# Fitting a minibinder to the Pam3 baseplate plug protein gp18

The surface this binder covers is a stretch of β-sheet studded with aromatic side chains, bordered by a loop rich in aspartate. It belongs to the gp18 domain-containing baseplate plug protein of cyanophage Pam3. The 89-residue binder meets it with its N-terminal loop and its second helix.

Target sequence: MATTFYEVPLSGAPQTFSASINGTTYNLRFTYQNVDQGGWVLDIADASGNAIVQGIPLVTGADLLAQYGYLGLGAGLFVTTDGDPDAVPTFDNLGTTSHLYVAITT

Starting binder: NNFRPLEQSDEVLDEKIKMLREVLSASPKELSESKSSLMIAEIWLMAAISAGKKNNPKVIEMAKLVKEARKKVKELKKEAEALKYASNN

Backbone model:
């Protein structure tokens, strides 16, 4: 077996935390953009705070990291929203009725 | 990590099977819910296969139902578009 699926526990607040993926530590920062298409955005940095990928919108329907395979993260990211696949996570429902899953391949 | 592994218990698999059967019975008005249920069930199917449960009877049933649900969602998309066209006339 090479891939394990996890839920990433999130709260309905902007947050930053560290996560270890295949022995490498990353900093994950979630912020909410209050614009016309308001939504949650993920930035990924290395343990020293150097940006790796910025501005990943939390949207449903596809692996958010599909185009970043060249970075060798060994992970996929998927978002669901209960009851509506076209609805992106809202400010109030992140971690409750919207969910983030990570698939980690070793 | 504070990551929580996706649970692969028979009870959780039964819940996903139920979601898929509901997709198979859905009407075009339930298209959004059906697409969401299918996406969730596909995540759990991938997780179960990756966890080495490929030969579990419930996982085999899920794989069959996912294939059927994909076809159903395609049918619902066509029906929903037809209803949209008819309501605009």
């Amino acid at each position: 077996m090479a891939t394990t699926f996890y839920e990433v526990p999130l709260s309905g607040a902007p947050q930053t935390f560290s996560a270890s993926i295949n022995g490498t530590t990353y900093n994950l920062r979630f912020t909410y953009q209050n614009v016309d298409q308001g939504g949650w955005v993920l930035d990924i940095a290395d343990a020293s705070g150097n940006a790796i990928v910025q501005g990943i919108p939390l949207v449903t329907g596809a692996d958010l990291l599909a185009q970043y395979g060249y970075l060798g993260l060994g992970a996929g990211l998927f978002v669901t929203t209960d009851g509506d696949p076209d609805a992106v996570p809202t400010f109030d429902n992140l971690g409750t009725t919207s969910h983030l899953y990570v698939a980690i391949t070793t | 990590n504070n990551f929580r592994p996706l649970e692969q218990s028979d009870e959780v698999l039964d819940e996903k099977i139920k979601m898929l059967r509901e997709v198979l019975s859905a009407s075009p008005k339930e298209l959004s819910e059906s697409k969401s249920s299918l996406m969730i069930a596909e995540i759990w199917l991938m997780a179960a296969i990756s966890a080495g449960k490929k030969n579990n009877p419930k996982v085999i049933e899920m794989a069959k139902l996912v294939k059927e649900a994909r076809k159903k969602v395609k049918e619902l998309k066509k029906e929903a578009e037809a209803l949209k066209y008819a309501s605009n006339n």

Nothing here is measured: the structures and the effect of each sequence change are inferred from computational predictions. Every mutation is in the binder, and each mutant is compared with the parent sequence, meaning the best design so far.

## 1. L6→Y and K35→S

Binder L6 pairs its backbone with target F5 and packs against target F5, Y6, E7 and Y101. On helix 2, K35 rests on target P85 and forms a salt bridge with D86. Could L6→Y and K35→S boost affinity?

No, predicted binding falls sharply, and no reliable pose emerges. Tyrosine may crowd leucine's site, while serine cannot supply lysine's charge.

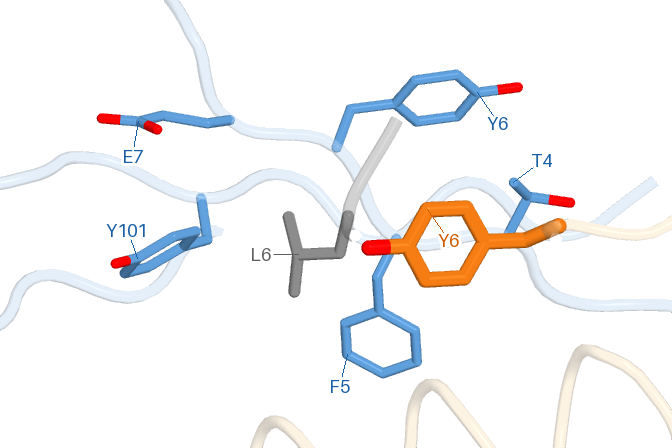
L6→Y, overlaid on the parent's pose near target F5, Y6, E7 and Y101, with the old side chain gray, the new one orange and target residues blue. Dashes in these pictures mark polar contacts in a single prediction; the text follows the consensus of the predictions, so the two can differ.

## 2. L6→K, I40→M and A51→H

Besides L6 in its aromatic site, this mutant changes I40, which touches target T80, and A51, which has no steady contact. In the model, do L6→K, I40→M and A51→H tighten or loosen the complex?

They loosen it greatly, leaving the binder's placement uncertain. A charge among aromatic rings could be costly, though either other mutation may contribute.

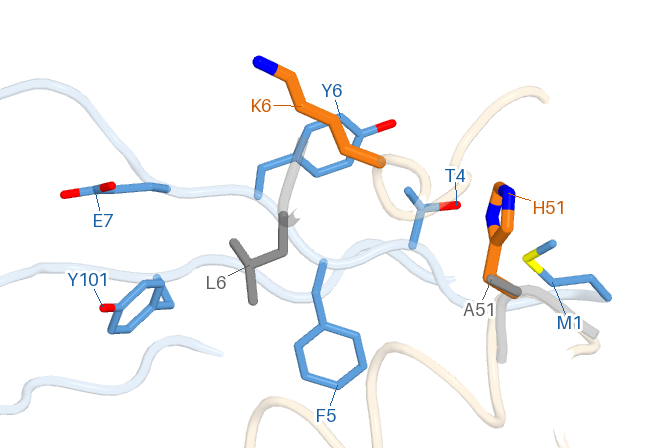
L6→K and A51→H, overlaid on the parent's pose near target M1, F5, Y6 and Y101.

## 3. N2→M, I43→Y and A51→L

Binder N2 lies against target P9 and I43 against target Y101, while A51 has no regular partner. Is the binder improved by N2→M, I43→Y and A51→L?

It appears not; predicted binding is far worse, with no dependable pose. Larger side chains on helix 2 may hold it off the sheet.

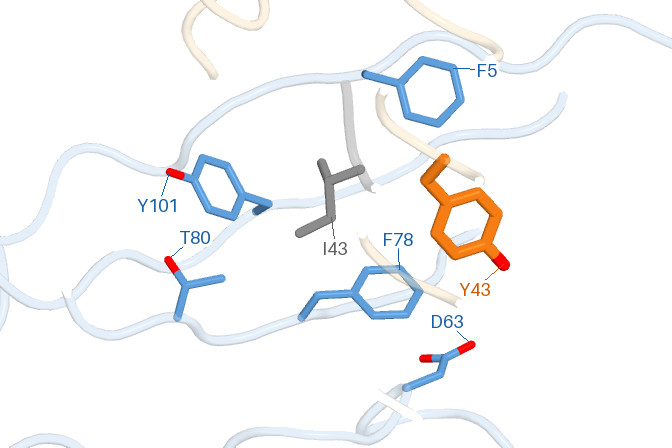
I43→Y beside target F5, F78, T80 and Y101.

## 4. L6→F, E33→Q and K35→R

Binder L6 sits by target F5 and Y101, E33 grazes target G83, and K35 pairs with target D86. Is the L6→F, E33→Q, K35→R mutant worse at binding than the parent sequence?

Yes, it is predicted to be worse. The phenylalanine keeps the backbone hydrogen bond but loses its packing on target E7, and neither Q33 nor R35 holds a contact. Binder I43 gains target F5, while M39 leaves target T60 and W44 leaves target Y101, suggesting that the helix settles differently.

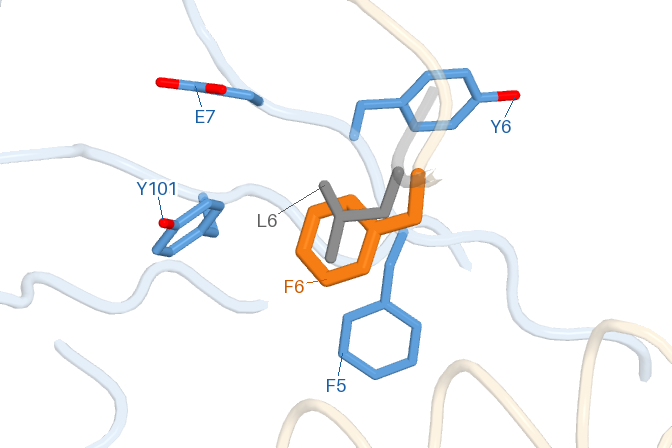
L6→F among target F5, Y6, E7 and Y101.

## 5. N2→W and S32→W

Binder N2 contacts target P9, and S32 only brushes the target loop at G83, D84 and P85. Do N2→W and S32→W weaken binding?

Yes, the prediction says they do, and the pose becomes uncertain. Tryptophan offers a broad nonpolar face, but these peripheral sites may have no pocket to receive it.

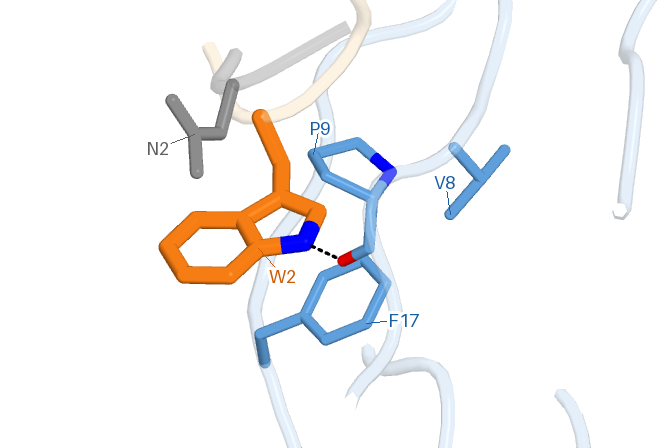
N2→W near target V8, P9 and F17.

## 6. L6→S, S32→Q and A82→E

Binder L6 packs on the target's first strand, S32 skims its acidic loop, and A82, on helix 3, has no stable contact. Could L6→S, S32→Q and A82→E raise affinity?

No, they likely reduce binding severely, and the model finds no convincing arrangement. Serine would give up most of leucine's nonpolar packing, a plausible but unisolated cause.

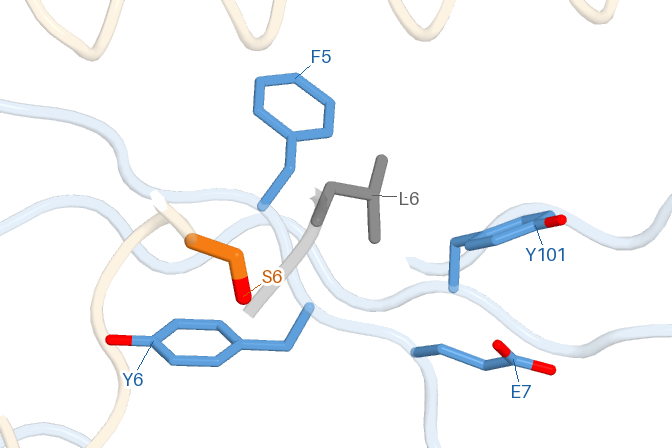
L6→S, overlaid on the parent's pose among target F5, Y6, E7 and Y101.

## 7. L6→Y and E33→K

Binder L6 nestles against target F5, Y6, E7 and Y101, whereas E33 hardly reaches target G83. Do L6→Y and E33→K tighten or loosen the modelled complex?

They loosen it drastically, and no trustworthy pose remains. Tyrosine has now fared badly with two different companions, which points to a poor fit at position 6.

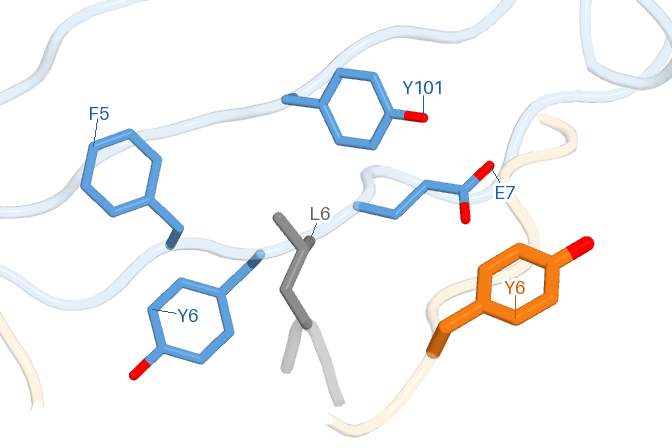
L6→Y, overlaid on the parent's pose beside target F5, Y6, E7 and Y101.

## 8. M39→Q and I40→R

On helix 2, M39 packs against target T60, T80 and P85, and I40 against target T80. Is the binder improved by M39→Q and I40→R?

It appears so: predicted binding strengthens. Q39 keeps only target T80, but R40 forms a salt bridge with target D82, and binder I43 picks up target F78. Polar side chains probably suit this border between sheet and acidic loop, although the two effects cannot be separated. Both mutations enter the parent sequence.

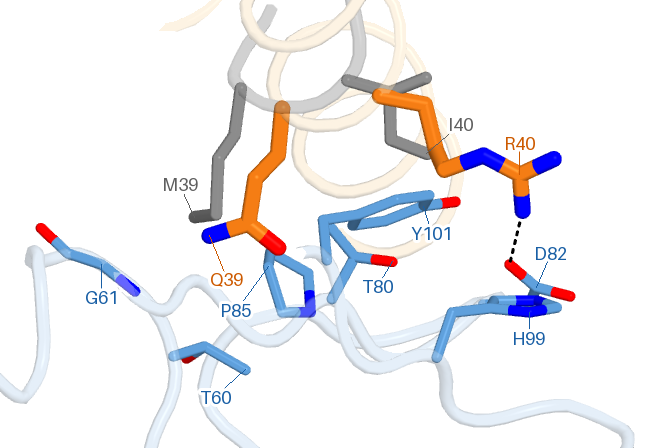
M39→Q and I40→R near target T60, T80, D82, P85, H99 and Y101.

## 9. P5→E and S32→K

Binder P5 leans on target Y6, and S32 sits at the fringe of target G83, D84 and P85. Is the P5→E, S32→K mutant a worse binder than the parent sequence?

No, they are comparable in the model. E5 touches target T4 as well as Y6, and K32 makes a salt bridge with target D84, but binder Q39 loses target T80. An exposed salt bridge may add little, since water already solvates both charges. The parent sequence stays.

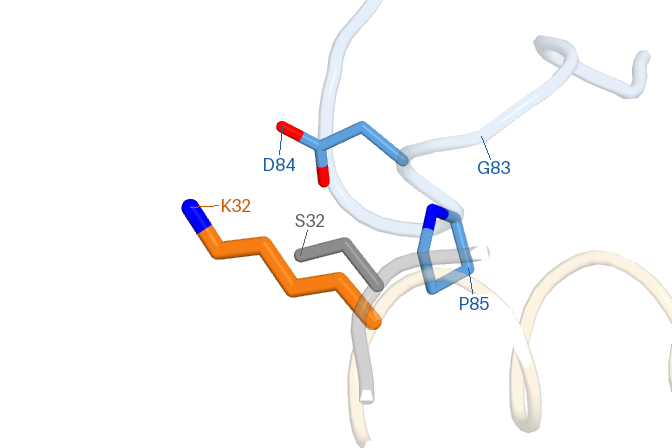
S32→K beside target G83, D84 and P85.

## 10. P5→E, S32→K and S50→G

Binder P5 touches target Y6, S32 grazes the acidic loop, and S50, further along helix 2, packs on target T3 and F5. Do P5→E, S32→K and S50→G weaken binding?

No, they are predicted to strengthen it greatly. E5 and K32 repeat their contacts from mutant 9, and G50 forms a backbone-to-backbone hydrogen bond with target T3. Binder I43 gains target F5, though R4 loses its salt bridge with target E7.

Only S50→G separates this mutant from the previous one, so it earns the credit in this background. Removing the side chain probably lets the binder's backbone approach the target strand. All three mutations are carried forward.

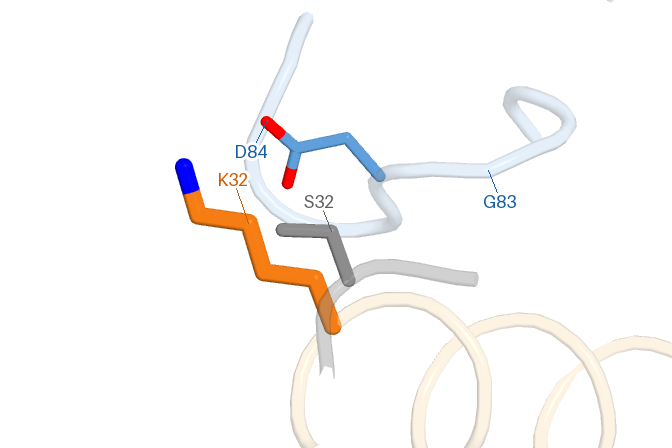
S32→K next to target G83 and D84.

## 11. E30→Q, R70→E and S87→L

Binder E30 lies in a loop, and R70 and S87 on helix 3; none steadily touches the target. Could E30→Q, R70→E and S87→L boost affinity?

No, binding likely stays level. The replacements also stay off the target, which probably explains the indifference. They are not kept.

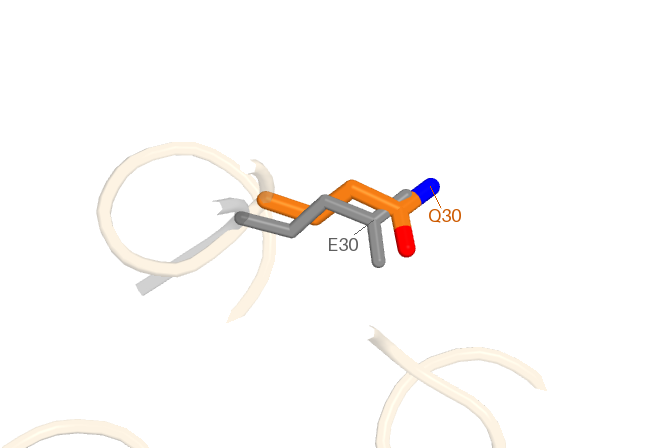
E30→Q, with no target residue near enough to draw.

## 12. N2→A, Q39→E and A51→L

Binder N2 now barely reaches target P9, Q39 rests on target T80, and A51 shares a backbone hydrogen bond with target T3. Do N2→A, Q39→E and A51→L tighten or loosen the modelled complex?

They loosen it markedly, and the binder has no clear placement. Glutamate may be repelled by the acidic loop. Leucine at 51, also present in mutant 3, may obstruct the approach to target T3.

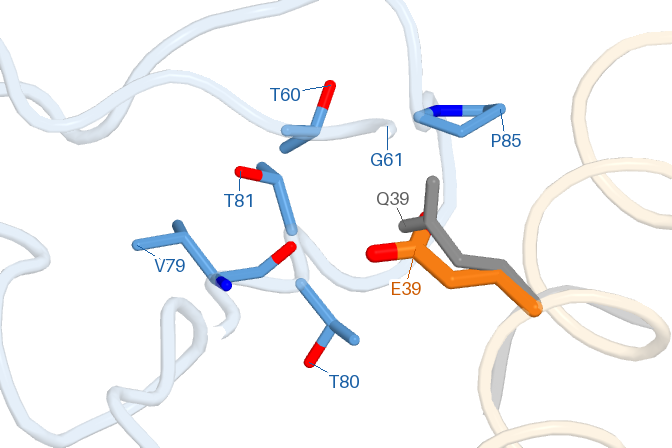
Q39→E, overlaid on the parent's pose near target T60, T80, T81 and P85.

## 13. V23→I and A41→L

Neither V23 on helix 1 nor A41 on helix 2 makes lasting target contact. Is the binder improved by V23→I and A41→L?

It appears not; predicted binding is about the same. Both new side chains remain off the interface. Small shifts near the acidic loop, including loss of the salt bridge from binder K35 to target D86, suggest that this bridge is dispensable. The parent sequence stands.

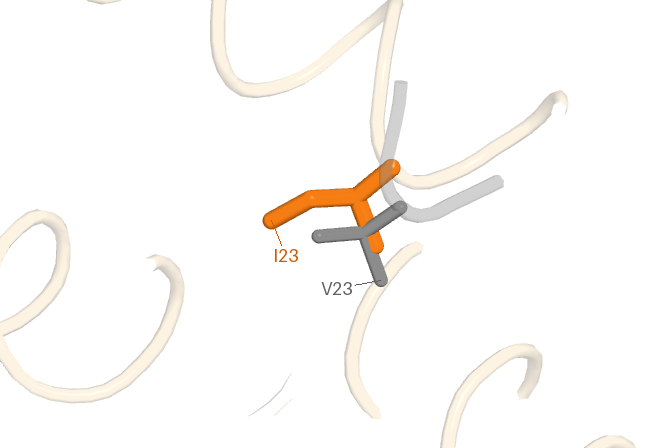
V23→I, with no target residue close enough to show.

## 14. F3→Y, E5→D and A47→N

Binder F3 sits among target Y6, V8, A19, V102 and I104. E5 touches target T4 and Y6, and A47 lies against target F5. Is the F3→Y, E5→D, A47→N mutant worse at binding than the parent sequence?

Yes, far worse by prediction, with no credible pose. A hydroxyl at 3 and an amide at 47 both put polar groups against nonpolar surfaces, where they may lack hydrogen-bond partners.

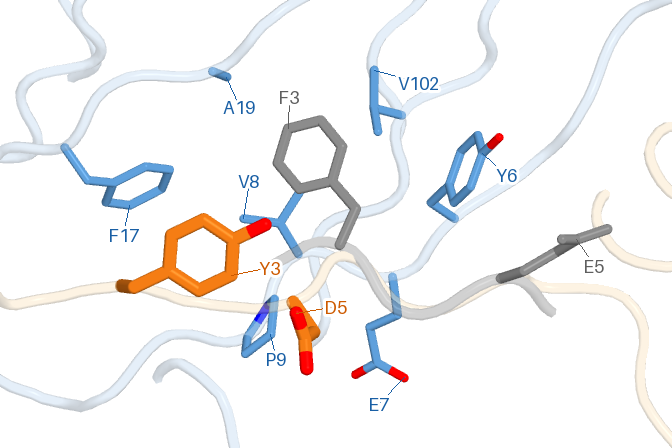
F3→Y and E5→D, overlaid on the parent's pose near target Y6, V8, F17, A19 and V102.

## 15. L6→M, K35→R and G50→T

Binder L6 and G50 make backbone hydrogen bonds with target F5 and T3 respectively, and K35 pairs with target D86. Do L6→M, K35→R and G50→T weaken binding?

Yes, predicted binding drops steeply. M6 loses its packing on target E7, while R35 preserves the salt bridge. T50 packs on target T3 and still bonds to its backbone, but the backbone-to-backbone link is gone. Despite some gains elsewhere, binder I43 and M46 leave target F78, and W44 leaves target Y101. Threonine may be propping the helix away from the sheet.

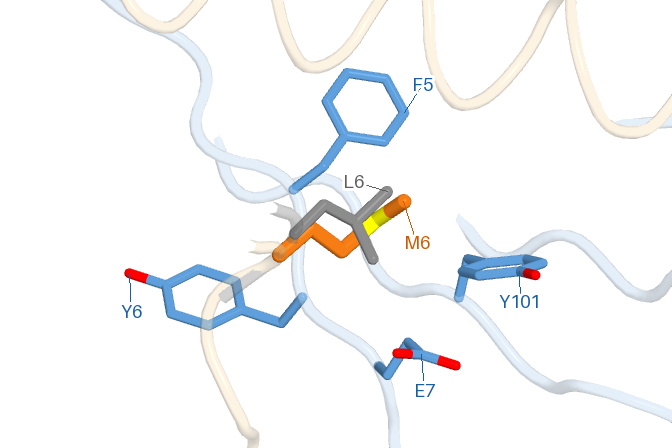
L6→M among target F5, Y6, E7 and Y101.

## 16. E5→D, S36→W and I43→M

Binder E5 contacts target T4 and Y6, S36 hydrogen-bonds to the backbone of target T81 and G83, and I43 packs on target F5, F78 and Y101. Could E5→D, S36→W and I43→M boost affinity?

No, they likely reduce binding substantially. W36 lies against the loop without serine's hydrogen bonds, D5 loses target T4, and M43 loses target F78. Binder L6 also loses its backbone bond with target F5, so the disturbance seems to span the interface.

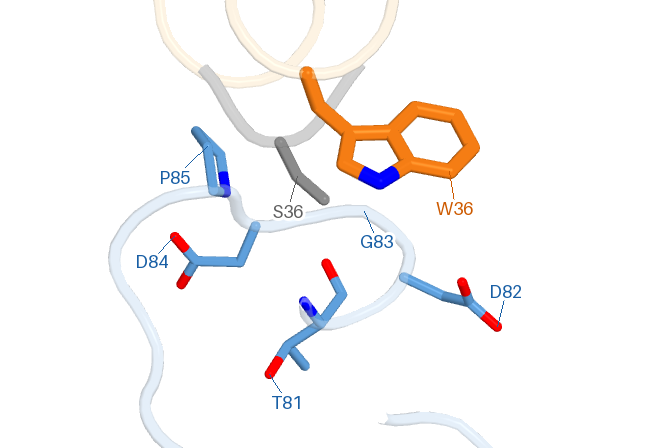
S36→W against target T81, D82, G83, D84 and P85.

## 17. E5→P, K32→S and W44→Y

Binder E5 touches target T4 and Y6, K32 pairs with target D84, and W44 packs on target Y101. In the model, do E5→P, K32→S and W44→Y tighten or loosen the complex?

They loosen it. P5 keeps only target Y6, S32 loses the salt bridge, and Y44 holds no steady contact. Positions 5 and 32 together made little difference in mutant 9, so suspicion falls on losing tryptophan, though they may matter more alongside G50.

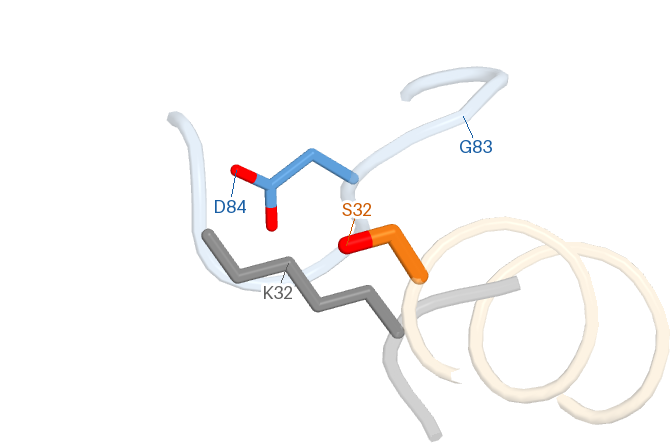
K32→S beside target G83 and D84.

## What this target wants from a binder

The best design is mutant 10, which carries P5→E, S32→K, M39→Q, I40→R and S50→G. It is predicted to bind far better than the starting binder, with a confidently modelled interface.

Final binder: NNFRELEQSDEVLDEKIKMLREVLSASPKELKESKSSLQRAEIWLMAAIGAGKKNNPKVIEMAKLVKEARKKVKELKKEAEALKYASNN

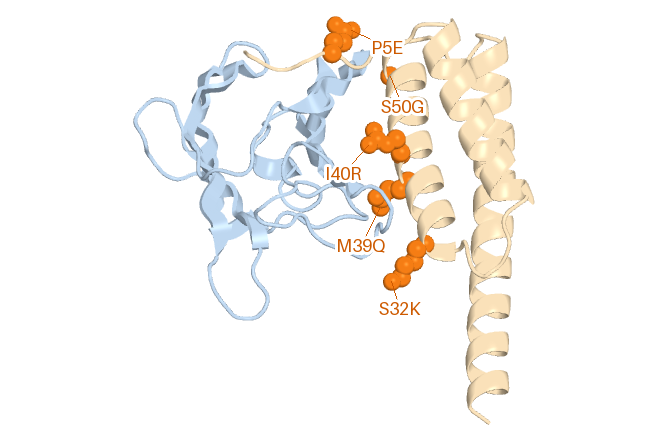
The whole final complex, with the target pale blue, the binder pale orange and the side chains that differ from the start as orange spheres.

In the binder's N-terminal loop, the predictions favor phenylalanine at 3, in the nonpolar patch around target V8, V102 and I104, and leucine at 6, where the backbone pairs with target F5. Every mutant replacing L6 fares worse, although each carries other mutations too.

On helix 2, they favor nonpolar I43, W44, M46 and A47 over the aromatic cluster of target F5, F78 and Y101. Glycine at 50 has the clearest support; both it and the small A51 bond through their backbones to target T3.

Toward the acidic loop, they favor a small hydrogen-bonding serine at 36, neutral glutamine at 39, and arginine at 40, which pairs with target D82 and hydrogen-bonds to target H99 and Y101. Binder K32 and K35 complement target D84 and D86 but seem less decisive.

Changes away from the interface make little predicted difference. Since most mutations come in groups, the cautions are tentative: avoid replacing L6, adding bulk at 36, 50 or 51, placing polar groups against the nonpolar patches, or bringing negative charge toward the aspartate loop.